# Mutational analysis of a nanobody designed against a DUF4387 domain-containing protein

The target was a DUF4387 domain-containing protein, possibly a single domain of it. The site was a largely nonpolar patch formed by helical residues and neighboring loops.

Target sequence: MKAKKLGELAKTIRSKNAGVNKITFDIIFRDRATYEAVKLSRAITRASMAALYGIGQERISDFVEYDPGLAIKFTIFRRAPSGSAGDGDIFGAQQYAPLLDVPVMLRTTHP

Starting nanobody sequence: QVQLVESGGGLVQPGRSLRLSCAASGYNISRRYMAWYRQAPGKQRELVASITGDGSTLYADSVKGRFTISRDNGKNTVYLQMNSLKPEDTAVYYCNVVGRGYWGQGTQVTVSS

A model of the two together, with the target as the first chain:
């Protein structure tokens, strides 16, 4: 099986501020087959998203696989004020940009 | 200034082993989502293995059971142990910080009799 980038598989990837301290991310897919294949791949989990943003998993306040909307959604707490320790600067880049390159290992299912 | 430097590639006979290293400087890779990719001439770049911050790993089916990705946070380094090498493993191997656009220069692995 071969990997594809999440940015190639998703219909929409976006982020928005949720108050002062949170950023919410939405990953929305075109069809159920793609959504289910991405879920089955385990490419998008609390652990993988924490690693993607260089944060501890405790900073992910919500993580939801929303089947009716063909979407995976999660929220992270913003890092402490400028100058604090840490290697992820969510404010210094497009907040959703790291998601575009997440590798997803797709499995072929029977017809 | 962020640098990823791959090393450990070379020319080896089928069935032999190599260990690739990816040393990072200017960037702390502990807890980071790290990956090895490879690209053979005329082919698309493909994921070989990845490792999350908590140590969870993912392997392409073509290398499962033969390759092992690992990390040494104390040395700020990611490794790829490649056993039972086959001619189809011939490629340039690249280290990557997933989602950040940081790539190494690549190291050539050639498996040929």
């Amino acid at each position: 099986m071969k990997a594809k980038k999440l940015g190639e598989l998703a219909k929409t990837i976006r982020s928005k501020n949720a108050g002062v301290n949170k950023i919410t991310f939405d990953i929305i897919f075109r069809d159920r087959a793609t959504y289910e294949a991405v879920k089955l791949s385990r490419a998008i989990t609390r652990a993988s998203m924490a690693a993607l943003y260089g944060i501890g998993q405790e900073r992910i306040s919500d993580f939801v696989e929303y089947d009716p909307g063909l979407a995976i959604k999660f929220t992270i707490f913003r890092r402490a004020p400028s100058g604090s320790a840490g290697d992820g600067d969510i404010f210094g880049a497009q907040q959703y940009a790291p998601l575009l390159d997440v590798p997803v290992m797709l499995r072929t299912t029977h017809p | 200034q962020v640098q990823l430097v791959e090393s450990g590639g070379g020319l080896v006979q089928p069935g032999r082993s190599l260990r690739l290293s990816c040393a990072a400087s200017g960037y702390n890779i502990s807890r980071r989502y790290m990956a090895w990719y490879r690209q053979a001439p005329g082919k698309q770049r493909e994921l070989v293995a990845s490792i999350t911050g908590d140590g969870s790993t993912l392997y392409a089916d073509s290398v499962k059971g033969r390759f092992t990705i690992s990390r040494d946070n104390g040395k700020n380094t990611v490794y790829l142990q490649m056993n039972s090498l086959k001619p189809e493993d011939t490629a340039v191997y690249y280290c990557n910080v997933v989602g950040r656009g940081y790539w190494g220069q690549g190291t050539q692995v050639t498996v040929s009799s």

Residues are numbered sequentially along each chain, not by an antibody scheme, and belong to the nanobody unless assigned to the target. All structures and effects were computed, and none was measured in the laboratory.

In the starting complex, Y33 of CDR1 formed a backbone-to-backbone hydrogen bond with target A51 and lay against target A51, L52 and P103. Around it, R32 met target G54, T52 of CDR2 met target S48, and V98 of CDR3 rested on target L52 and P103. Framework residue L47 covered target A3 and P103. Each step was applied to, and compared with, the working design, meaning the highest-ranked sequence up to that point.

## Step 1. R31H/G53T

R31 in CDR1 grazed target A51 and G56, while G53 in CDR2 lightly touched target A51. With R31H/G53T, the design ranked far lower and could not be placed reliably on the target. Threonine may have crowded the loop, although its effect could not be separated from that of the histidine.

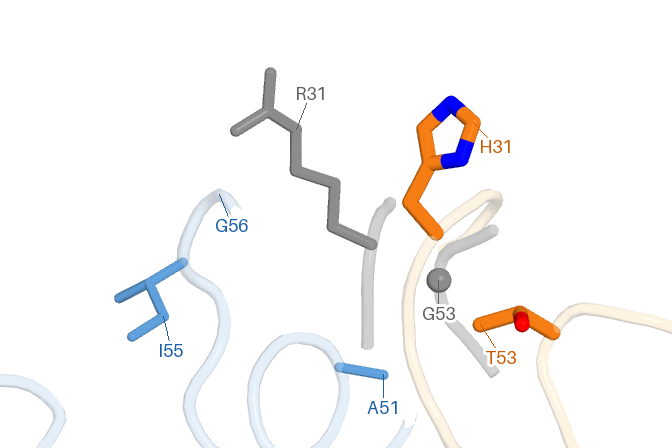
R31H/G53T near target A51, I55 and G56, with old side chains in gray, new ones in orange and target residues in blue. Throughout, dashed lines are the polar contacts of just the one model drawn; some don't hold up in repeat predictions, and the text doesn't count them.

## Step 2. R31K/G99R

R31K kept the positive charge beside target A51 and G56, and G99R added another where CDR3 skimmed target L52, P98 and D101. The calculation strongly disfavored the pair. No dependable binding mode emerged, perhaps because arginine needed more room than the glycine position offered, despite the acidic target D101 nearby.

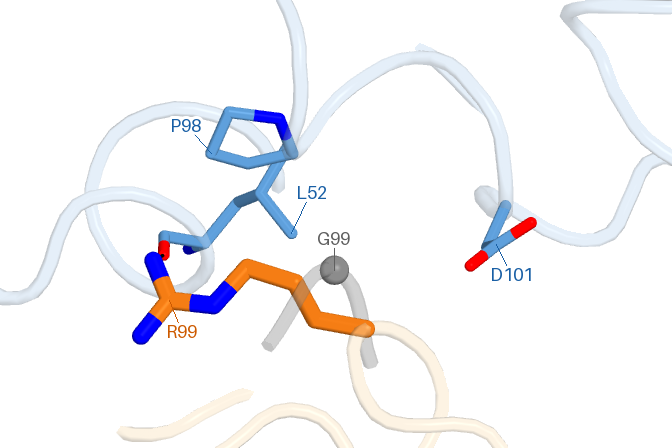
G99R beside target L52, P98 and D101.

## Step 3. R31L/R32Y

R31L/R32Y removed two CDR1 arginines, the first marginally touching target A51 and G56 and the second resting on target G54. The variant was predicted to bind more tightly and became the working design. L31 lay against target G54 and I55, and Y32 against target Y53 and G54. Elsewhere, T52 gained contact with target A51 and D54 hydrogen-bonded to target Q57, while V98 lost target P103. Leucine and tyrosine probably suited this uncharged stretch better than flexible cations did, but neither could be credited alone.

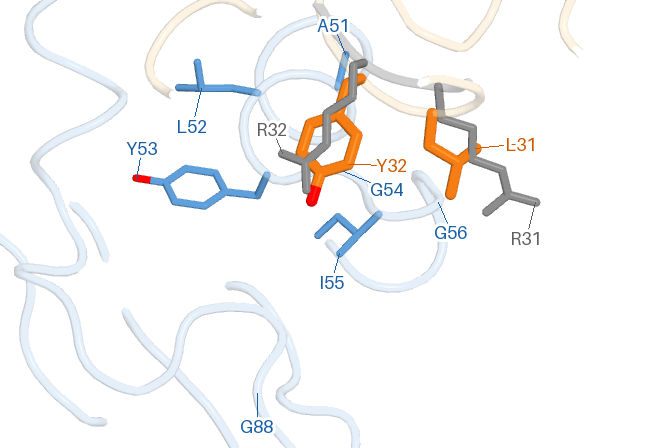
R31L/R32Y with target Y53, G54, I55 and their neighbors.

## Step 4. T52E/R100W

T52 sat against target A47, S48 and A51, whereas R100 in CDR3 only brushed target L52, Y53 and D89. T52E/R100W was predicted to destabilize the complex severely, leaving its geometry uncertain. A carboxylate would be costly to bury against these small helical residues, and the rigid indole may also have fitted poorly.

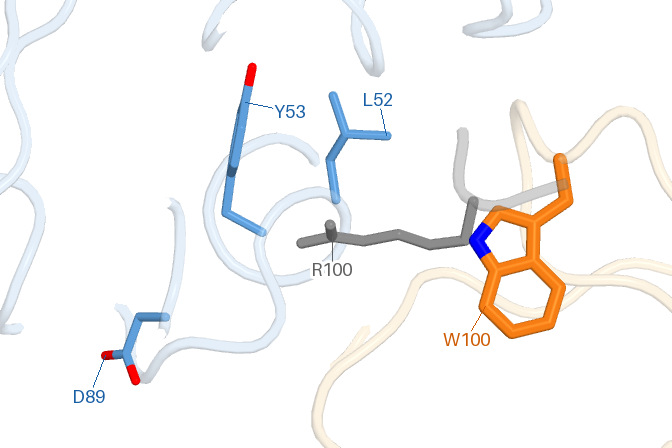
R100W, overlaid on the working design's pose, near target L52, Y53 and D89.

## Step 5. V98T/R100Y

V98T/R100Y altered the valine resting on target L52 and the arginine at the fringe of target L52, Y53 and D89. Predicted binding was much weaker, with no well-defined orientation. Threonine resembles valine in shape but trades a methyl for a hydroxyl, plausibly a poor partner for leucine. Loss of the arginine could equally have contributed.

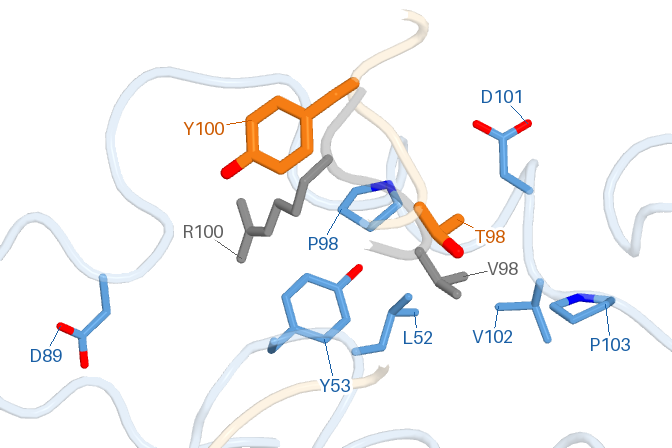
V98T/R100Y on the working design's pose, with target L52, Y53, D89 and P103.

## Step 6. L31A/D54W

L31 contacted target G54 and I55, and D54 hydrogen-bonded to target Q57. The L31A/D54W variant ranked far below the working design, and its placement was unreliable. Alanine offers less nonpolar surface and tryptophan cannot accept a hydrogen bond as aspartate does, so either change could have been responsible.

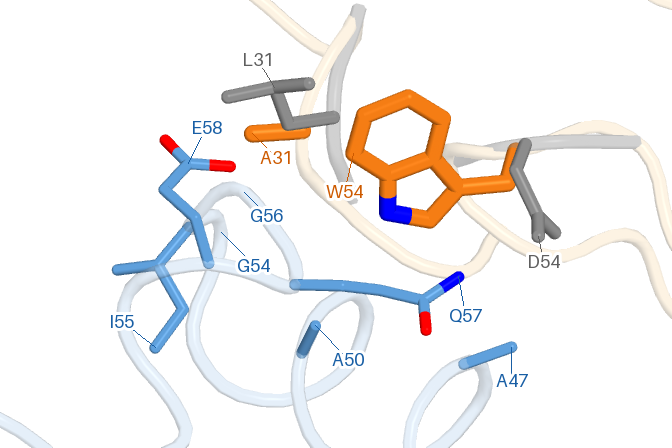
L31A/D54W superimposed on the working design's pose, near target G54, I55 and Q57.

## Step 7. Y33V/Y59I

Y33V/Y59I replaced two tyrosines: Y33 made the backbone bond to target A51 and covered target A51 and L52, while Y59 in CDR2 grazed target M105. The pair was heavily disfavored by the calculation and gave no trustworthy complex. Valine, short and branched next to the backbone, may have disturbed the central contact.

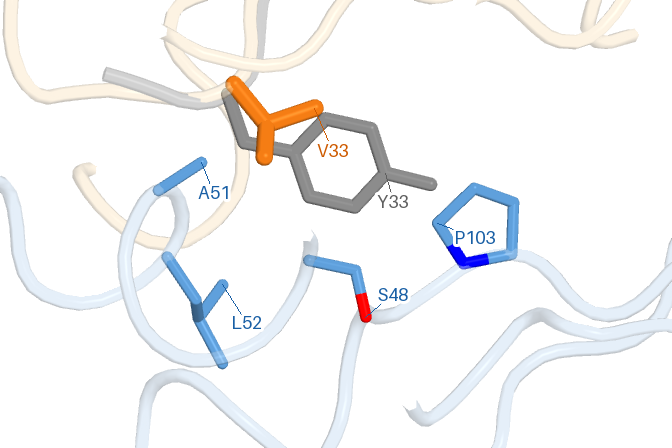
Y33V laid onto the working design's pose, with target S48, A51, L52 and P103.

## Step 8. Y33L/L58Q

Y33L/L58Q changed the same tyrosine over target A51 and L52, together with a CDR2 leucine that leaned on target M105. These mutations were predicted to stabilize the complex and were carried forward. L33 preserved both the backbone bond and the nonpolar contacts, indicating that an aromatic ring was unnecessary. Q58 hydrogen-bonded to the backbone of target S41, which a leucine side chain cannot do and which may explain part of the gain.

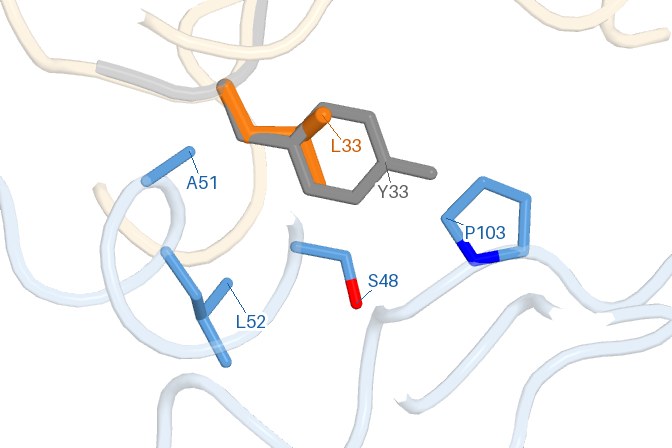
Y33L against target S48, A51, L52 and P103.

## Step 9. L33I/G99L

L33 engaged target A51 and L52, and G99 lay just within reach of target L52, P98 and D101. L33I/G99L ranked much lower, without a reliable arrangement of the chains. Isoleucine shares valine's β-branching, suggesting that position 33 preferred side chains that branch farther out. Added bulk at position 99 was another possible cause.

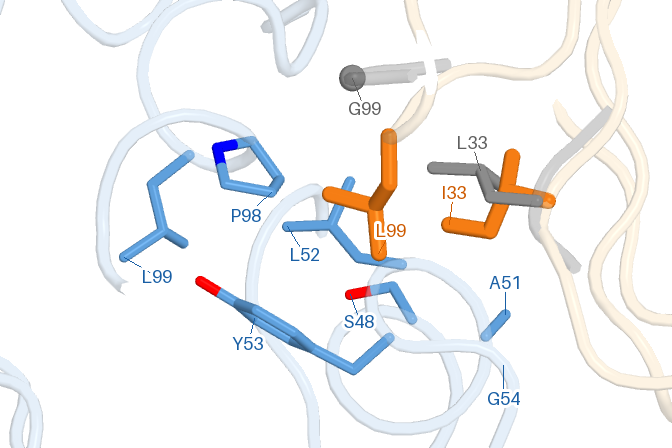
L33I/G99L on the working design's pose, near target A51, L52 and P98.

## Step 10. L31G/Y59A

L31G/Y59A trimmed the leucine lying on target G54 and I55 and the tyrosine brushing target M105. The variant was predicted to bind more weakly. It still docked, but G31 only skimmed target A50, A51 and G54, and A59 had no persistent contact. Reduced nonpolar contact at the rim was the likely cost.

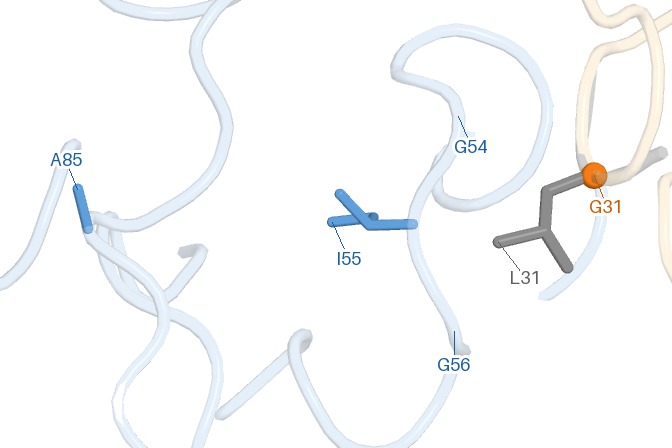
L31G beside target G54, I55, G56 and A85.

## Step 11. G53A/Y59I

G53 and Y59 made only glancing contact, with target A51 and M105 respectively. The calculation favored G53A/Y59I, and both mutations entered the working design. A53 and I59 touched the same partners just as lightly, and L31 lost its contact with target I55, so the contacts did not explain the improvement.

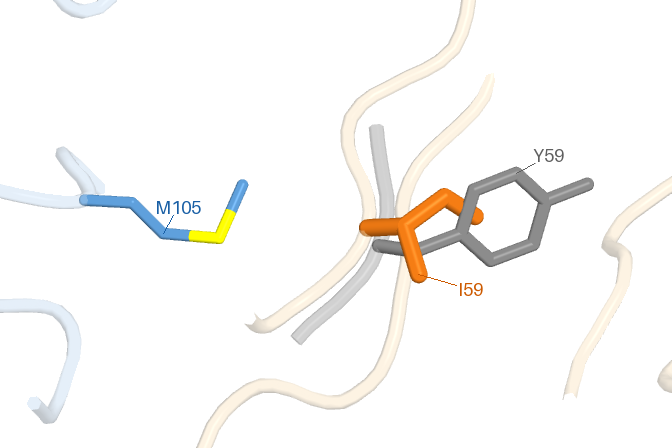
Y59I next to target M105.

## Step 12. Y32E/I59L

Y32E/I59L exchanged the tyrosine resting on target G54 and the isoleucine at the edge of target M105. A large destabilization was predicted, and the binding mode became uncertain. Putting a charge in place of a ring against glycine seemed the harsher change, although it was not tested alone.

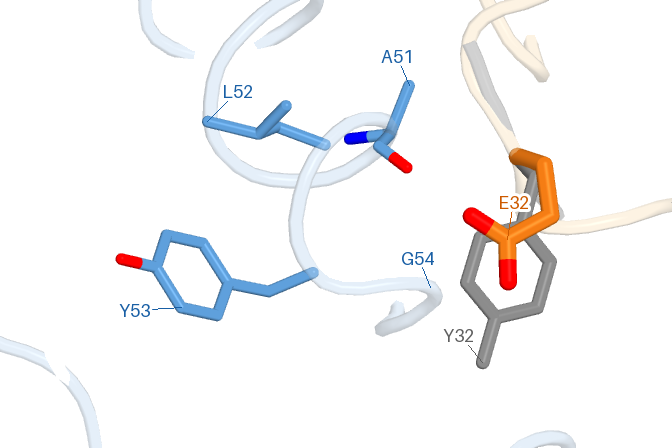
Y32E overlaid on the working design's pose, with target A51, L52, Y53 and G54.

## Step 13. L31H/R100W

In the working design, L31 met target G54, and R100 now hydrogen-bonded to the backbone of target L52. L31H/R100W ranked far lower and yielded no credible placement. Histidine is more polar than leucine, and tryptophan probably could not reproduce the arginine's bond. Both residues had also appeared in earlier disfavored pairs.

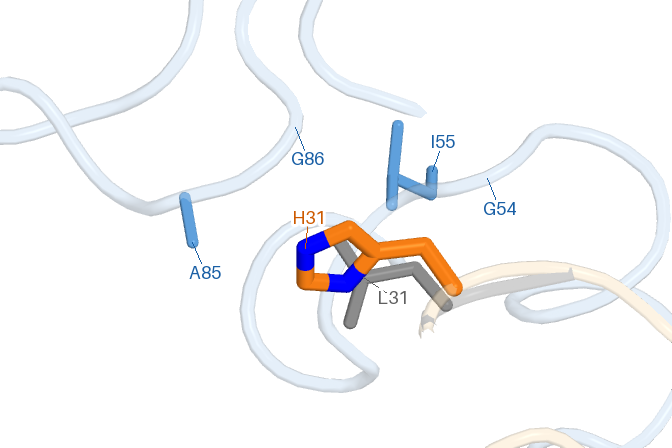
L31H on the working design's pose, near target G54, I55, A85 and G86.

## Step 14. G99W/R100L

G99W/R100L changed adjacent CDR3 residues, the glycine bordering target L52, P98 and D101 and the arginine bonded to target L52. Much weaker binding was predicted, and no orientation was well supported. Leucine has no side-chain hydrogen-bond donor, and tryptophan, like arginine and leucine before it, may have been too large for position 99.

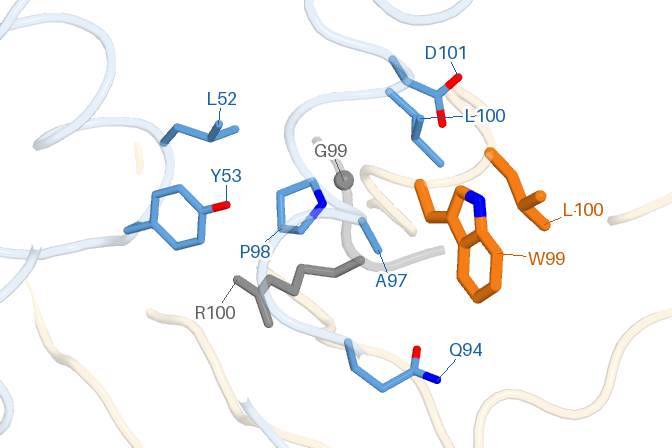
G99W/R100L among target L52, Y53, P98 and D101.

## Step 15. L31R/Y32K

L31 and Y32 both lay against target G54 before L31R/Y32K made them basic. The result was strongly disfavored by the calculation. R31 and K32 still reached target G54, and R100 gained contact with target I90, so lost contacts did not account for the drop. Together with step 3, this suggested that paired positive charges suited this surface poorly.

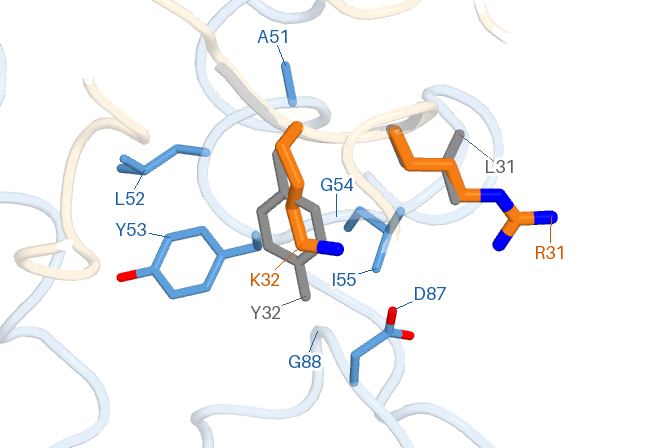
L31R/Y32K near target Y53, G54, I55 and D87.

## Step 16. Y32H/Q58W

Y32 covered target G54, while Q58 bonded to the backbone of target S41 and also lay against target M105. Y32H/Q58W was predicted to destabilize the complex greatly, and no new contacts could be assigned reliably. Tryptophan probably forfeited the glutamine's bond, and histidine offered a smaller, more polar ring than tyrosine.

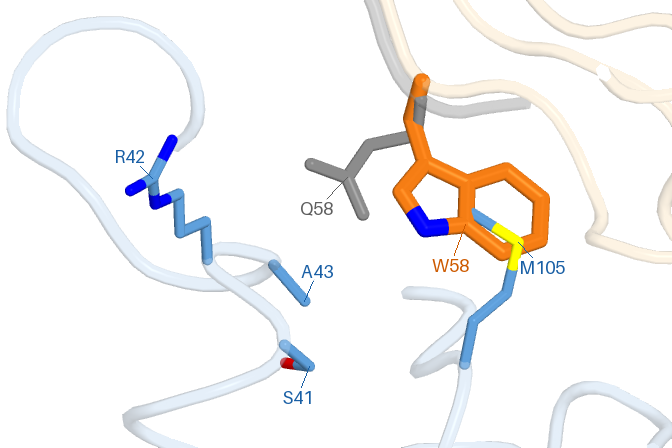
Q58W superimposed on the working design's pose, with target S41, R42, A43 and M105.

## Step 17. Y32P/V98N

Y32P/V98N replaced the residues resting on target G54 and L52, respectively. The variant ranked far lower and had no convincing docked structure. Proline may have distorted the backbone beside the hydrogen bond made by L33, while asparagine would have set a polar amide against a nonpolar side chain.

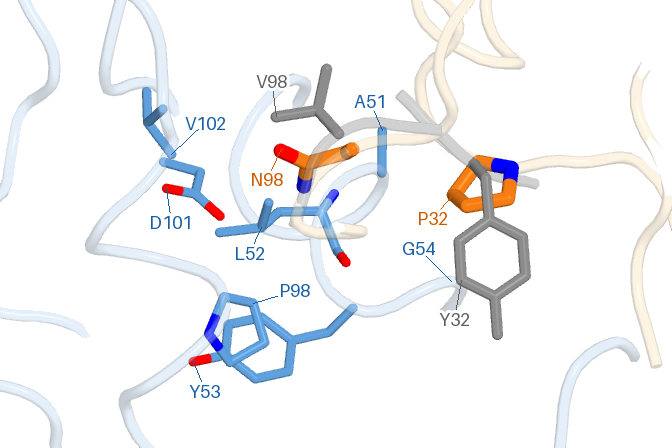
Y32P/V98N laid onto the working design's pose, near target A51, L52, G54 and P98.

## The final design and the target's preferences

The best design was that of step 11, which carried R31L/R32Y/Y33L/G53A/L58Q/Y59I. It ranked far higher than the starting nanobody, and its interface was predicted with confidence.

Final sequence: QVQLVESGGGLVQPGRSLRLSCAASGYNISLYLMAWYRQAPGKQRELVASITADGSTQIADSVKGRFTISRDNGKNTVYLQMNSLKPEDTAVYYCNVVGRGYWGQGTQVTVSS

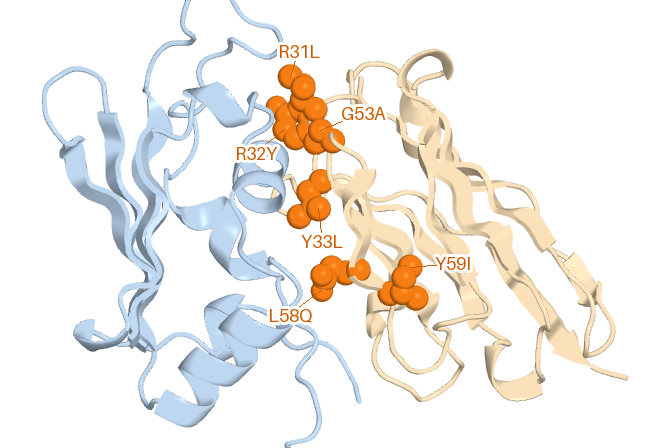
The final complex, with the target in pale blue, the nanobody in pale orange and side chains that differ from the start as orange spheres.

Because mutations were always paired, preferences at single positions remain inferences. The predictions favored a largely nonpolar center over target A51 and L52, with leucine at position 33 making the backbone bond to target A51, valine at 98 against target L52, and a compact, neutral threonine at 52 against target A47, S48 and A51. On the flanks, they favored leucine at 31 and tyrosine at 32 over target G54. Framework L47, never varied, covered target A3, P103 and M105.

Polar side chains appeared useful where they had hydrogen-bond partners: D54 with target Q57, Q58 with the backbone of target S41, and R100 with the backbone of target L52. A53 and I59 were favored together despite minimal contact.

The predictions argued against charged residues at positions 31, 32 and 52, very small ones at 31, histidine at 31 or 32, and proline at 32. They likewise disfavored variants with β-branching at 33, polar groups at 98, large side chains in place of G99, or bulky hydrophobic replacements for the hydrogen-bonding residues at 54, 58 and 100.